# Designing a minibinder for an acyl-CoA thioester hydrolase

The target is an acyl-CoA thioester hydrolase from Roseovarius pacificus.

Target sequence: MGKAVSEKPEKTGKKPSLQELQTRIISDWTDYNGHLNVTWITYLFDLATDNLLDWLRLGEAYVRAENRSTFALAAHVRYLGEAHEGQLVTLRSRLVGADAKRIHYVHALSRAPDDLPVATLEQLSIHVDLETRRSVAWSKSQAEMLVAASVGAGDVPLCGAIHLKEVLR

Starting binder: MLTRAESYREASELARLVAAVGGEDARKFLKMFRGLKTVATDPEVTDSSIRNRLRYLRRQARRILEAAR

Structure prediction before any mutation:
């Protein structure tokens, strides 16, 4: 016979873990010395930002559905090491935190498998309504999700000049 | 979810359309496309990086093709 009315299989509601991105450097992305150049480091960080935003449900699907986006306000980049054609590189991202309208996050680009640092990006972005072109607060559910997703900077040193106003808890 | 072969095929079609437009944006697009082509069969490259590359290519192609109208 059927199960009791109050019995429910649990649907966790947990999102999948944020996936790192791993790829190889191609010659088109290197300078005359064979070193991965700044243009393509920026491109790799754009991929990481897209990956993070999609994971937070703030990416392209969200923009199309709600006509709201995130715009970068400030960024700090450190260039720490070199990468060359054929080398495997990994991008790892962390949501440092959020306030009523902003997210603060970091990306680290490193060589695999030895995990030697190549570059880091610290970035602050603000939530914007595309129709009014004004900043807009996160919904209650978005704020709760951002709190749950916040994990701090880990080993990525923060520059000290990028600040959230009142950090959500 | 697209397989890697399907992702490469879609990216190749975008590359063909963008190449016909020409110009600096098209040349940069093609460098991004060649990066995906190079790694499409590499088991050390993550599927997540392939997906994000294709998403980025779709967005860039849309921008380039719309600007060319």
């Amino acid at each position: 016979m059927g199960k009791a009315v109050s019995e429910k299989p649990e649907k966790t509601g947990k999102k999948p873990s944020l996936q790192e991105l791993q790829t190889r450097i191609i010659s088109d992305w290197t300078d005359y010395n064979g070193h991965l150049n700044v243009t393509w480091i920026t491109y790799l960080f754009d991929l990481a930002t897209d990956n993070l935003l999609d994971w937070l449900r703030l990416g392209e699907a969200y923009v199309r559905a709600e006509n709201r986006s995130t715009f970068a306000l400030a960024a700090h980049v450190r260039y720490l090491g070199e990468a060359h054609e054929g080398q495997l590189v990994t991008l790892r991202s962390r949501l440092v935190g959020a306030d009523a309208k902003r997210i603060h996050y970091v990306h680290a680009l490193s060589r695999a498998p030895d995990d030697l640092p190549v570059a880091t990006l610290e970035q602050l972005s603000i939530h914007v309504d595309l129709e009014t072109r004004r900043s807009v607060a996160w919904s209650k559910s978005q704020a709760e999700m951002l709190v749950a997703a916040s994990v701090g900077a880990g080993d990525v040193p923060l520059c000290g000049a990028i600040h959230l106003k009142e950090v959500l808890r | 979810m697209l397989t890697r072969a399907e992702s490469y095929r879609e990216a190749s079609e975008l590359a063909r359309l963008v190449a016909a437009v020409g110009g600096e944006d098209a040349r940069k697009f093609l460098k991004m496309f060649r990066g995906l082509k190079t790694v499409a069969t590499d088991p050390e490259v993550t599927d997540s990086s392939i997906r994000n590359r294709l998403r980025y290519l779709r967005r860039q192609a849309r921008r380039i093709l719309e600007a060319a109208r």

Every structure and binding outcome here is a computed prediction, not a measurement.

## G35W

G35, in the binder's second helix, makes no lasting contact with the target. What happens if it becomes tryptophan?

Computed binding goes down sharply, and no reliable bound arrangement emerges. Glycine has no side chain, so there may simply be no room for a bulky ring. The starting design remains the incumbent, the best so far.

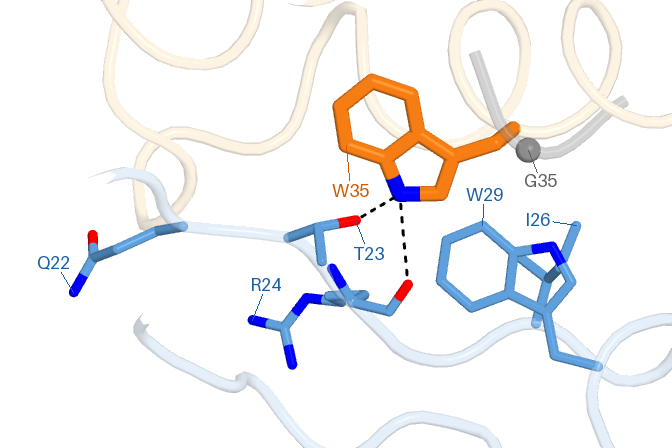
G35W near target Q22, T23, R24, I26 and W29, with the old side chain gray, the new one orange and target residues blue. Each close-up shows one of several predicted models, with close polar atoms joined by dashes; the text goes by what most predictions agree on, which may be fewer bonds.

## Y56L

Y56, in the binder's third helix, rests against target Y43, D46 and L47 and hydrogen-bonds to D46. How does leucine fare there?

It is expected to hurt badly, leaving the binder's placement uncertain. Leucine is hydrophobic but lacks both ring and hydroxyl, and either loss could matter.

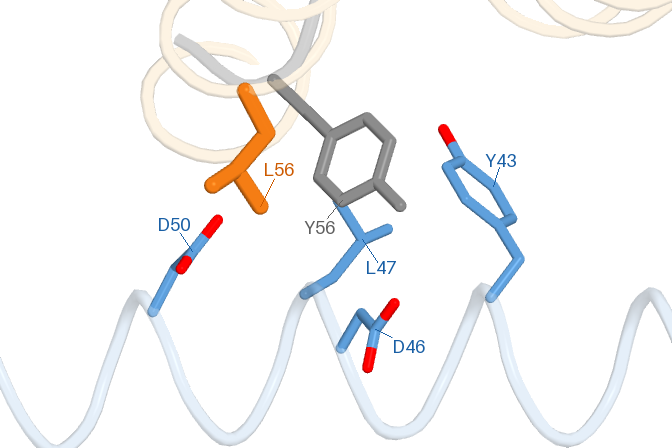
Y56L overlaid on the incumbent's pose, beside target Y43, D46, L47 and D50.

## D42Q

D42, in the loop between those helices, lies against target R24 and forms a salt bridge with it. What does glutamine do in its place?

Computed binding falls steeply, with no dependable model of the complex. Glutamine is longer and neutral, so it probably makes a poor partner for the arginine.

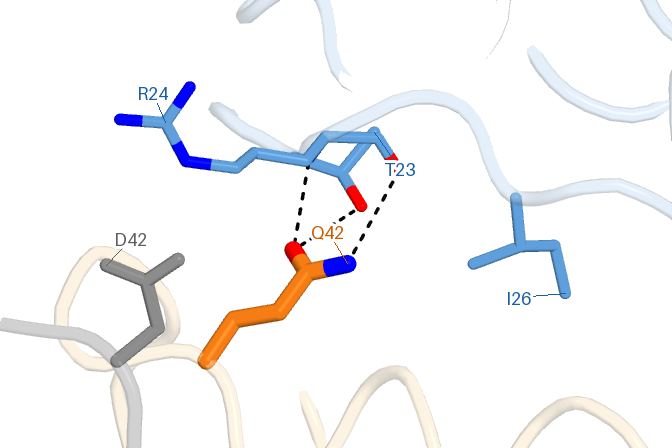
D42Q near target T23, R24 and I26.

## D42T

What about threonine, closer in size to the aspartate that pairs with target R24?

This variant is also expected to hurt greatly. T42 finds no consistent partner, and binder K28, E44 and V45 lose contacts with target W40, Q22 and T23, respectively. The salt bridge may help position much of the interface.

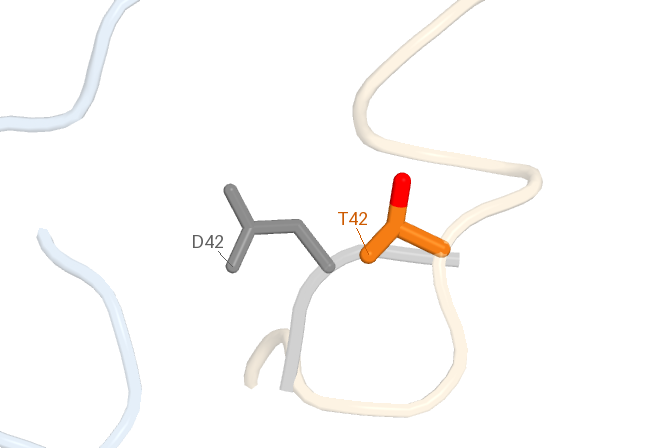
D42T with the old binder overlaid on the new pose and no target residue close enough to draw.

## Q60E

Q60, in the binder's third helix, has no regular partner on the target. What comes of giving it a negative charge?

The change is expected to help, and this variant becomes the incumbent. E60 stays clear of the target too, though binder S48 now touches target Q19. The contacts offer little explanation. Glutamate might steady its own arginine-rich helix, but that is conjecture.

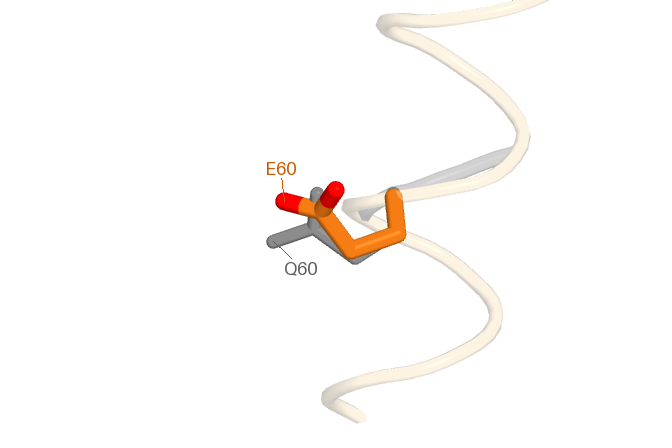
Q60E, with no target residue near enough to be shown.

## S49H

S49, early in the binder's third helix, touches target L21 and hydrogen-bonds to the backbone of target Q22. How does histidine compare?

Computed binding drops a long way. H49 meets target Q22 and T23 and hydrogen-bonds to T23, but serine's original contacts are gone. Binder K28, K31 and S48 also lose contacts, suggesting that the larger side chain pushes the binder out of position.

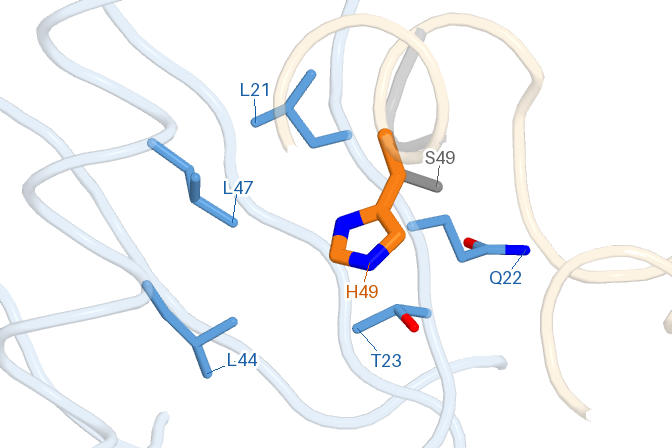
S49H among target L21, Q22, T23, L44 and L47.

## V45Q

The binder's loop residue V45 leans on target T23. What if it becomes a longer, polar glutamine?

That is expected to hurt substantially. Q45 hydrogen-bonds to the backbone of target Q22, and binder R55 reaches target E60. However, binder D42 and E44 both lose their salt bridges to target R24, and E44 loses its backbone hydrogen bond to Q22. The new bond seems to come at the expense of the loop's other attachments.

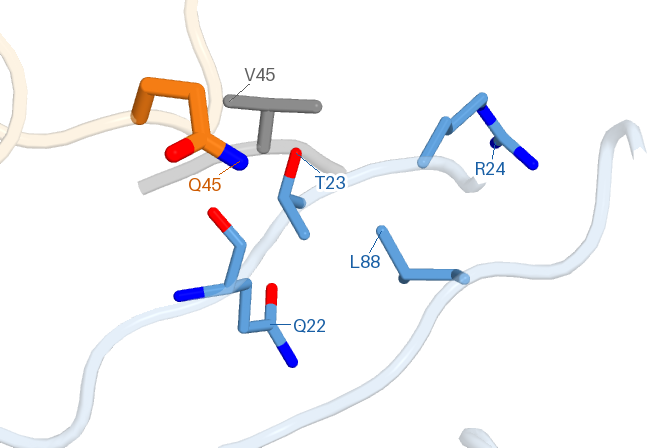
V45Q beside target Q22, T23, R24 and L88.

## R34Y

R34, in the binder's second helix, forms a salt bridge with target D28. What follows from putting tyrosine there?

Computed binding goes down heavily. The binder adopts a different pose, with Y34 against target T39, T42, Y43 and D46 and hydrogen-bonded to D46. The charge pair likely helped hold the original orientation, and a well-surrounded tyrosine does not compensate.

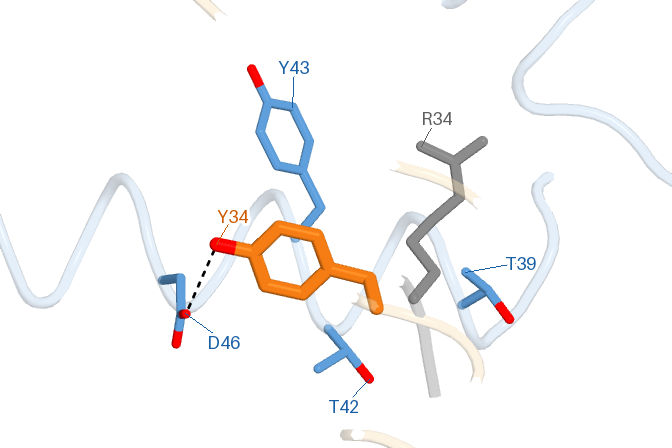
R34Y with the old binder overlaid on the new pose, near target T39, T42, Y43 and D46.

## E44H

E44, in the binder's loop, forms a salt bridge with target R24, touches target L88 and hydrogen-bonds through its backbone to target Q22. Where does histidine lead?

It is expected to hurt severely, and the complex has no trustworthy pose. Histidine cannot supply a negative charge, which suggests that R24 needs this second acidic partner.

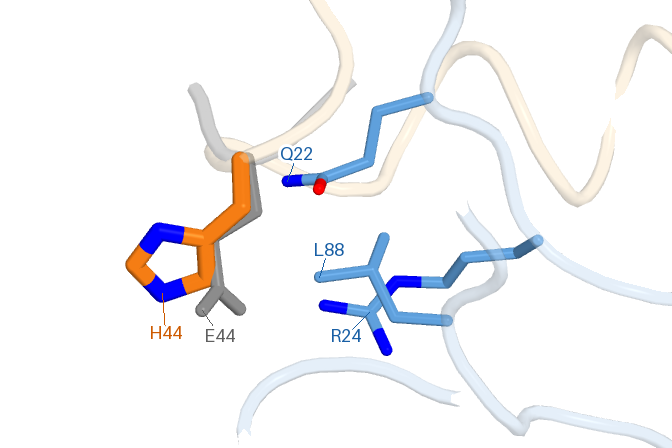
E44H superimposed on the incumbent's pose, near target Q22, R24 and L88.

## D42S

Back at binder D42, the partner of target R24, what does a small serine do?

Computed binding plunges, and the binder's position is unresolved. Glutamine, threonine and serine differ in size and shape but are all neutral, so the missing charge is the simplest explanation for all three.

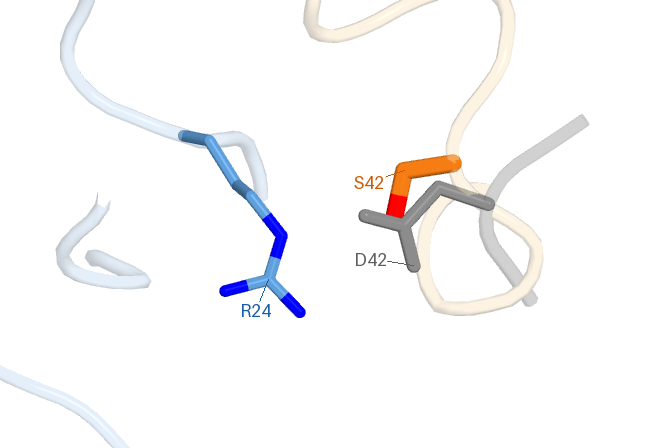
D42S overlaid on the incumbent's pose, beside target R24.

## Y56F

Binder Y56 sets its ring against target Y43, D46 and L47, with a hydrogen bond to D46. What happens when only the hydroxyl is removed?

Computed binding goes down by a wide margin. F56 keeps the same neighbors but cannot hydrogen-bond to D46, and binder N52 loses its bond to the backbone of target N51. Leucine lacks the hydroxyl too, so both variants point to that group's importance.

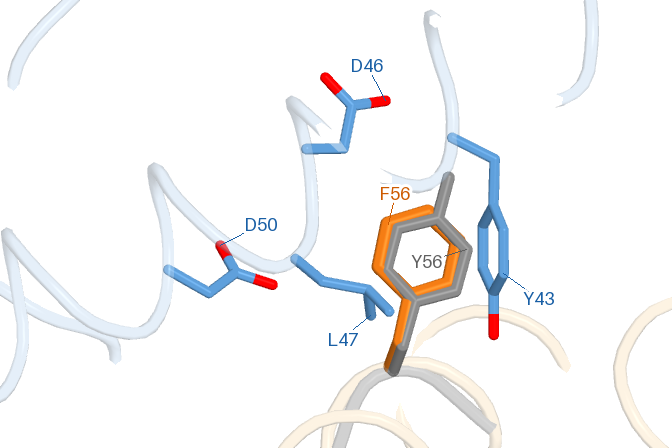
Y56F next to target Y43, D46, L47 and D50.

## R34H

How does histidine do in place of binder R34, the salt-bridge partner of target D28?

It is expected to hurt a great deal, and no convincing pose is found. Histidine is shorter and mostly uncharged at neutral pH. As with tyrosine, the likely problem is the loss of a positive charge that can reach D28.

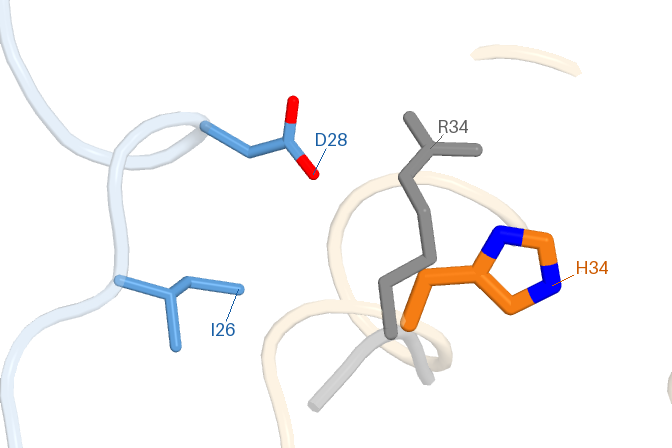
R34H superimposed on the incumbent's pose, near target I26 and D28.

## R53F

In the incumbent, R53 of the third helix hydrogen-bonds to target T23 and lies against target W29 and L47. What does phenylalanine make of this spot?

Computed binding stays about level, and the incumbent stands. F53 touches T23 and L47. Binder V39 gains contact with target T23 and R24, and binder V45 shifts from T23 to Q22, while binder E44 and T46 each lose a contact. Gains and losses appear to balance, and this arginine's charge seems dispensable.

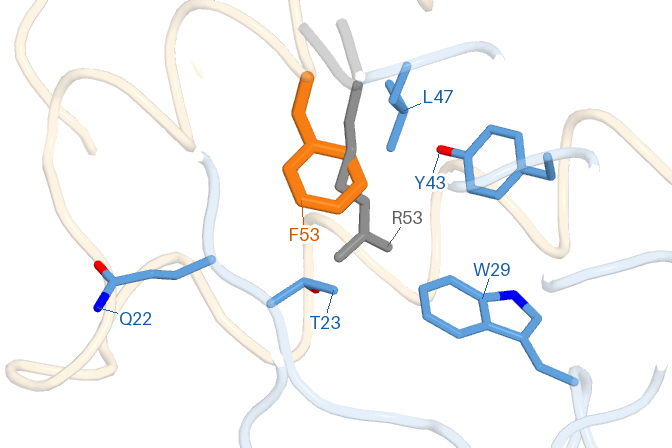
R53F amid target Q22, T23, W29, Y43 and L47.

## R59G

R59, farther along the binder's third helix, forms a salt bridge with target D50. What is the effect of glycine?

The change is expected to hurt considerably, and G59 has no persistent target contact. Glycine removes the charge pair and also tends to destabilize helices. This variant cannot separate the two effects.

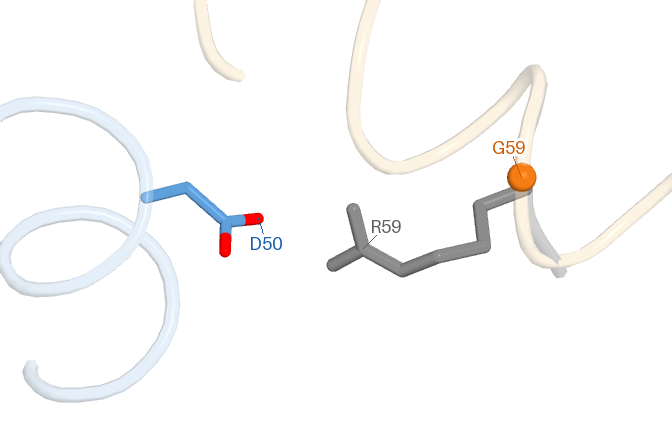
R59G opposite target D50.

## R53M

What if binder R53, with its hydrogen bond to target T23 and its contacts with W29 and L47, becomes methionine?

Computed binding goes up, and this variant, which retains Q60E, is the new incumbent. M53 only grazes target T23, Y43 and L47. Binder V39 gains contact with target T23 and R24, and binder V45 with Q22, while binder E44 and T46 lose hydrogen bonds to Q22.

Phenylalanine brings the same gains at V39 and V45, so these alone do not explain methionine's advantage. A flexible, nonpolar chain may fit this largely hydrophobic patch more easily than a charged group or a rigid ring.

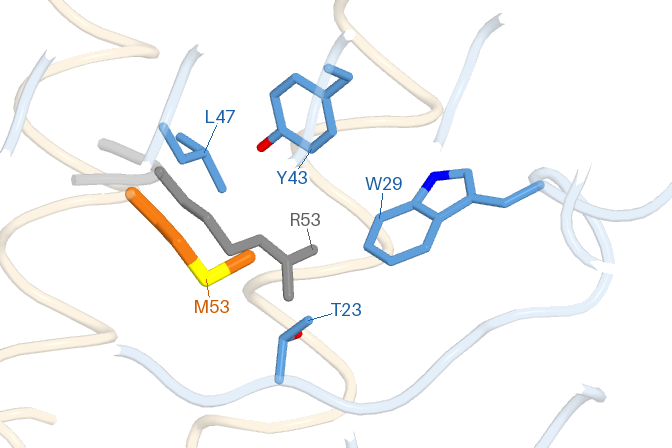
R53M near target T23, W29, Y43 and L47.

## M32K

M32, in the binder's second helix, nestles against target W40 and Y43. How does lysine behave there?

Computed binding is essentially unchanged, so the incumbent keeps M32. K32 touches the same rings, probably because its hydrocarbon stem can stand in for methionine. Elsewhere, binder M53 settles against target L47, while binder K28 leaves target W40 and binder T46 loses a hydrogen bond to target Q22.

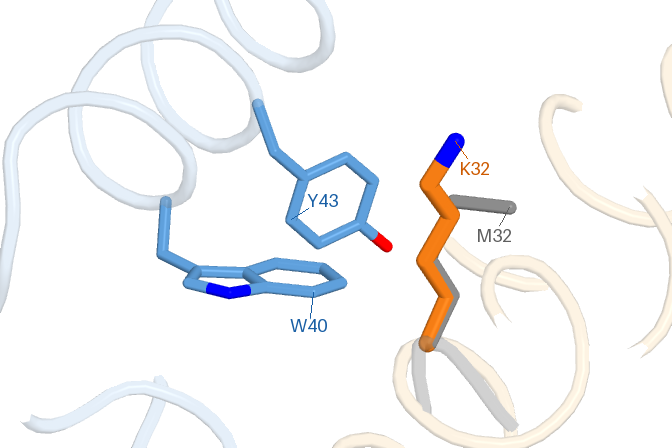
M32K beside target W40 and Y43.

## The resulting design

The best design carries Q60E+R53M. It is predicted to bind better than the starting design, with a confidently modelled interface.

Final sequence: MLTRAESYREASELARLVAAVGGEDARKFLKMFRGLKTVATDPEVTDSSIRNMLRYLRREARRILEAAR

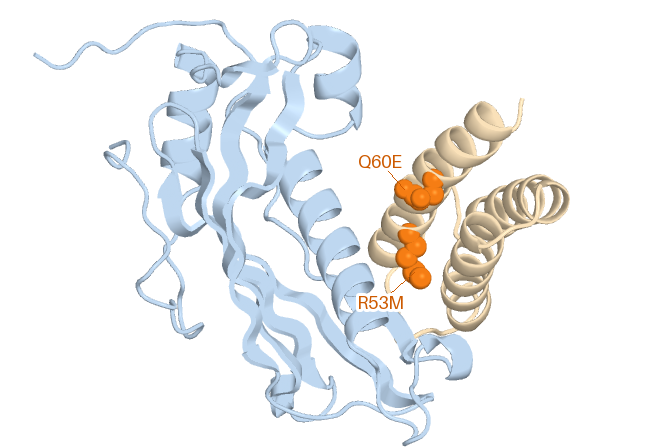
The whole final complex, with the target pale blue, the binder pale orange and the Q60E+R53M side chains as orange spheres.

## What does this target want from a binder?

The predictions favor matched charges: acidic binder D42 and E44 around target R24, binder R34 at target D28, and binder R59 at target D50. Every replacement tried at these positions sharply lowers computed binding. Binder R55 and R62 also pair with target D54 and E60, though neither is tested.

At binder position 56, they favor tyrosine, whose ring meets target Y43 and L47 while its hydroxyl bonds to D46. Along the target strand from L21 to R24, they favor compact side chains, such as binder V45 and S49. Nearby, G35 appears unable to accommodate tryptophan.

Binder position 53 does best with flexible, nonpolar methionine among the residues tried. Position 32 accepts methionine or lysine against target W40 and Y43, and glutamate is preferred to glutamine at position 60, without direct contact.

The predictions argue against breaking the salt bridges, removing the tyrosine hydroxyl or crowding the target strand. A new contact is a poor bargain when it displaces those that appear to hold the binder in place.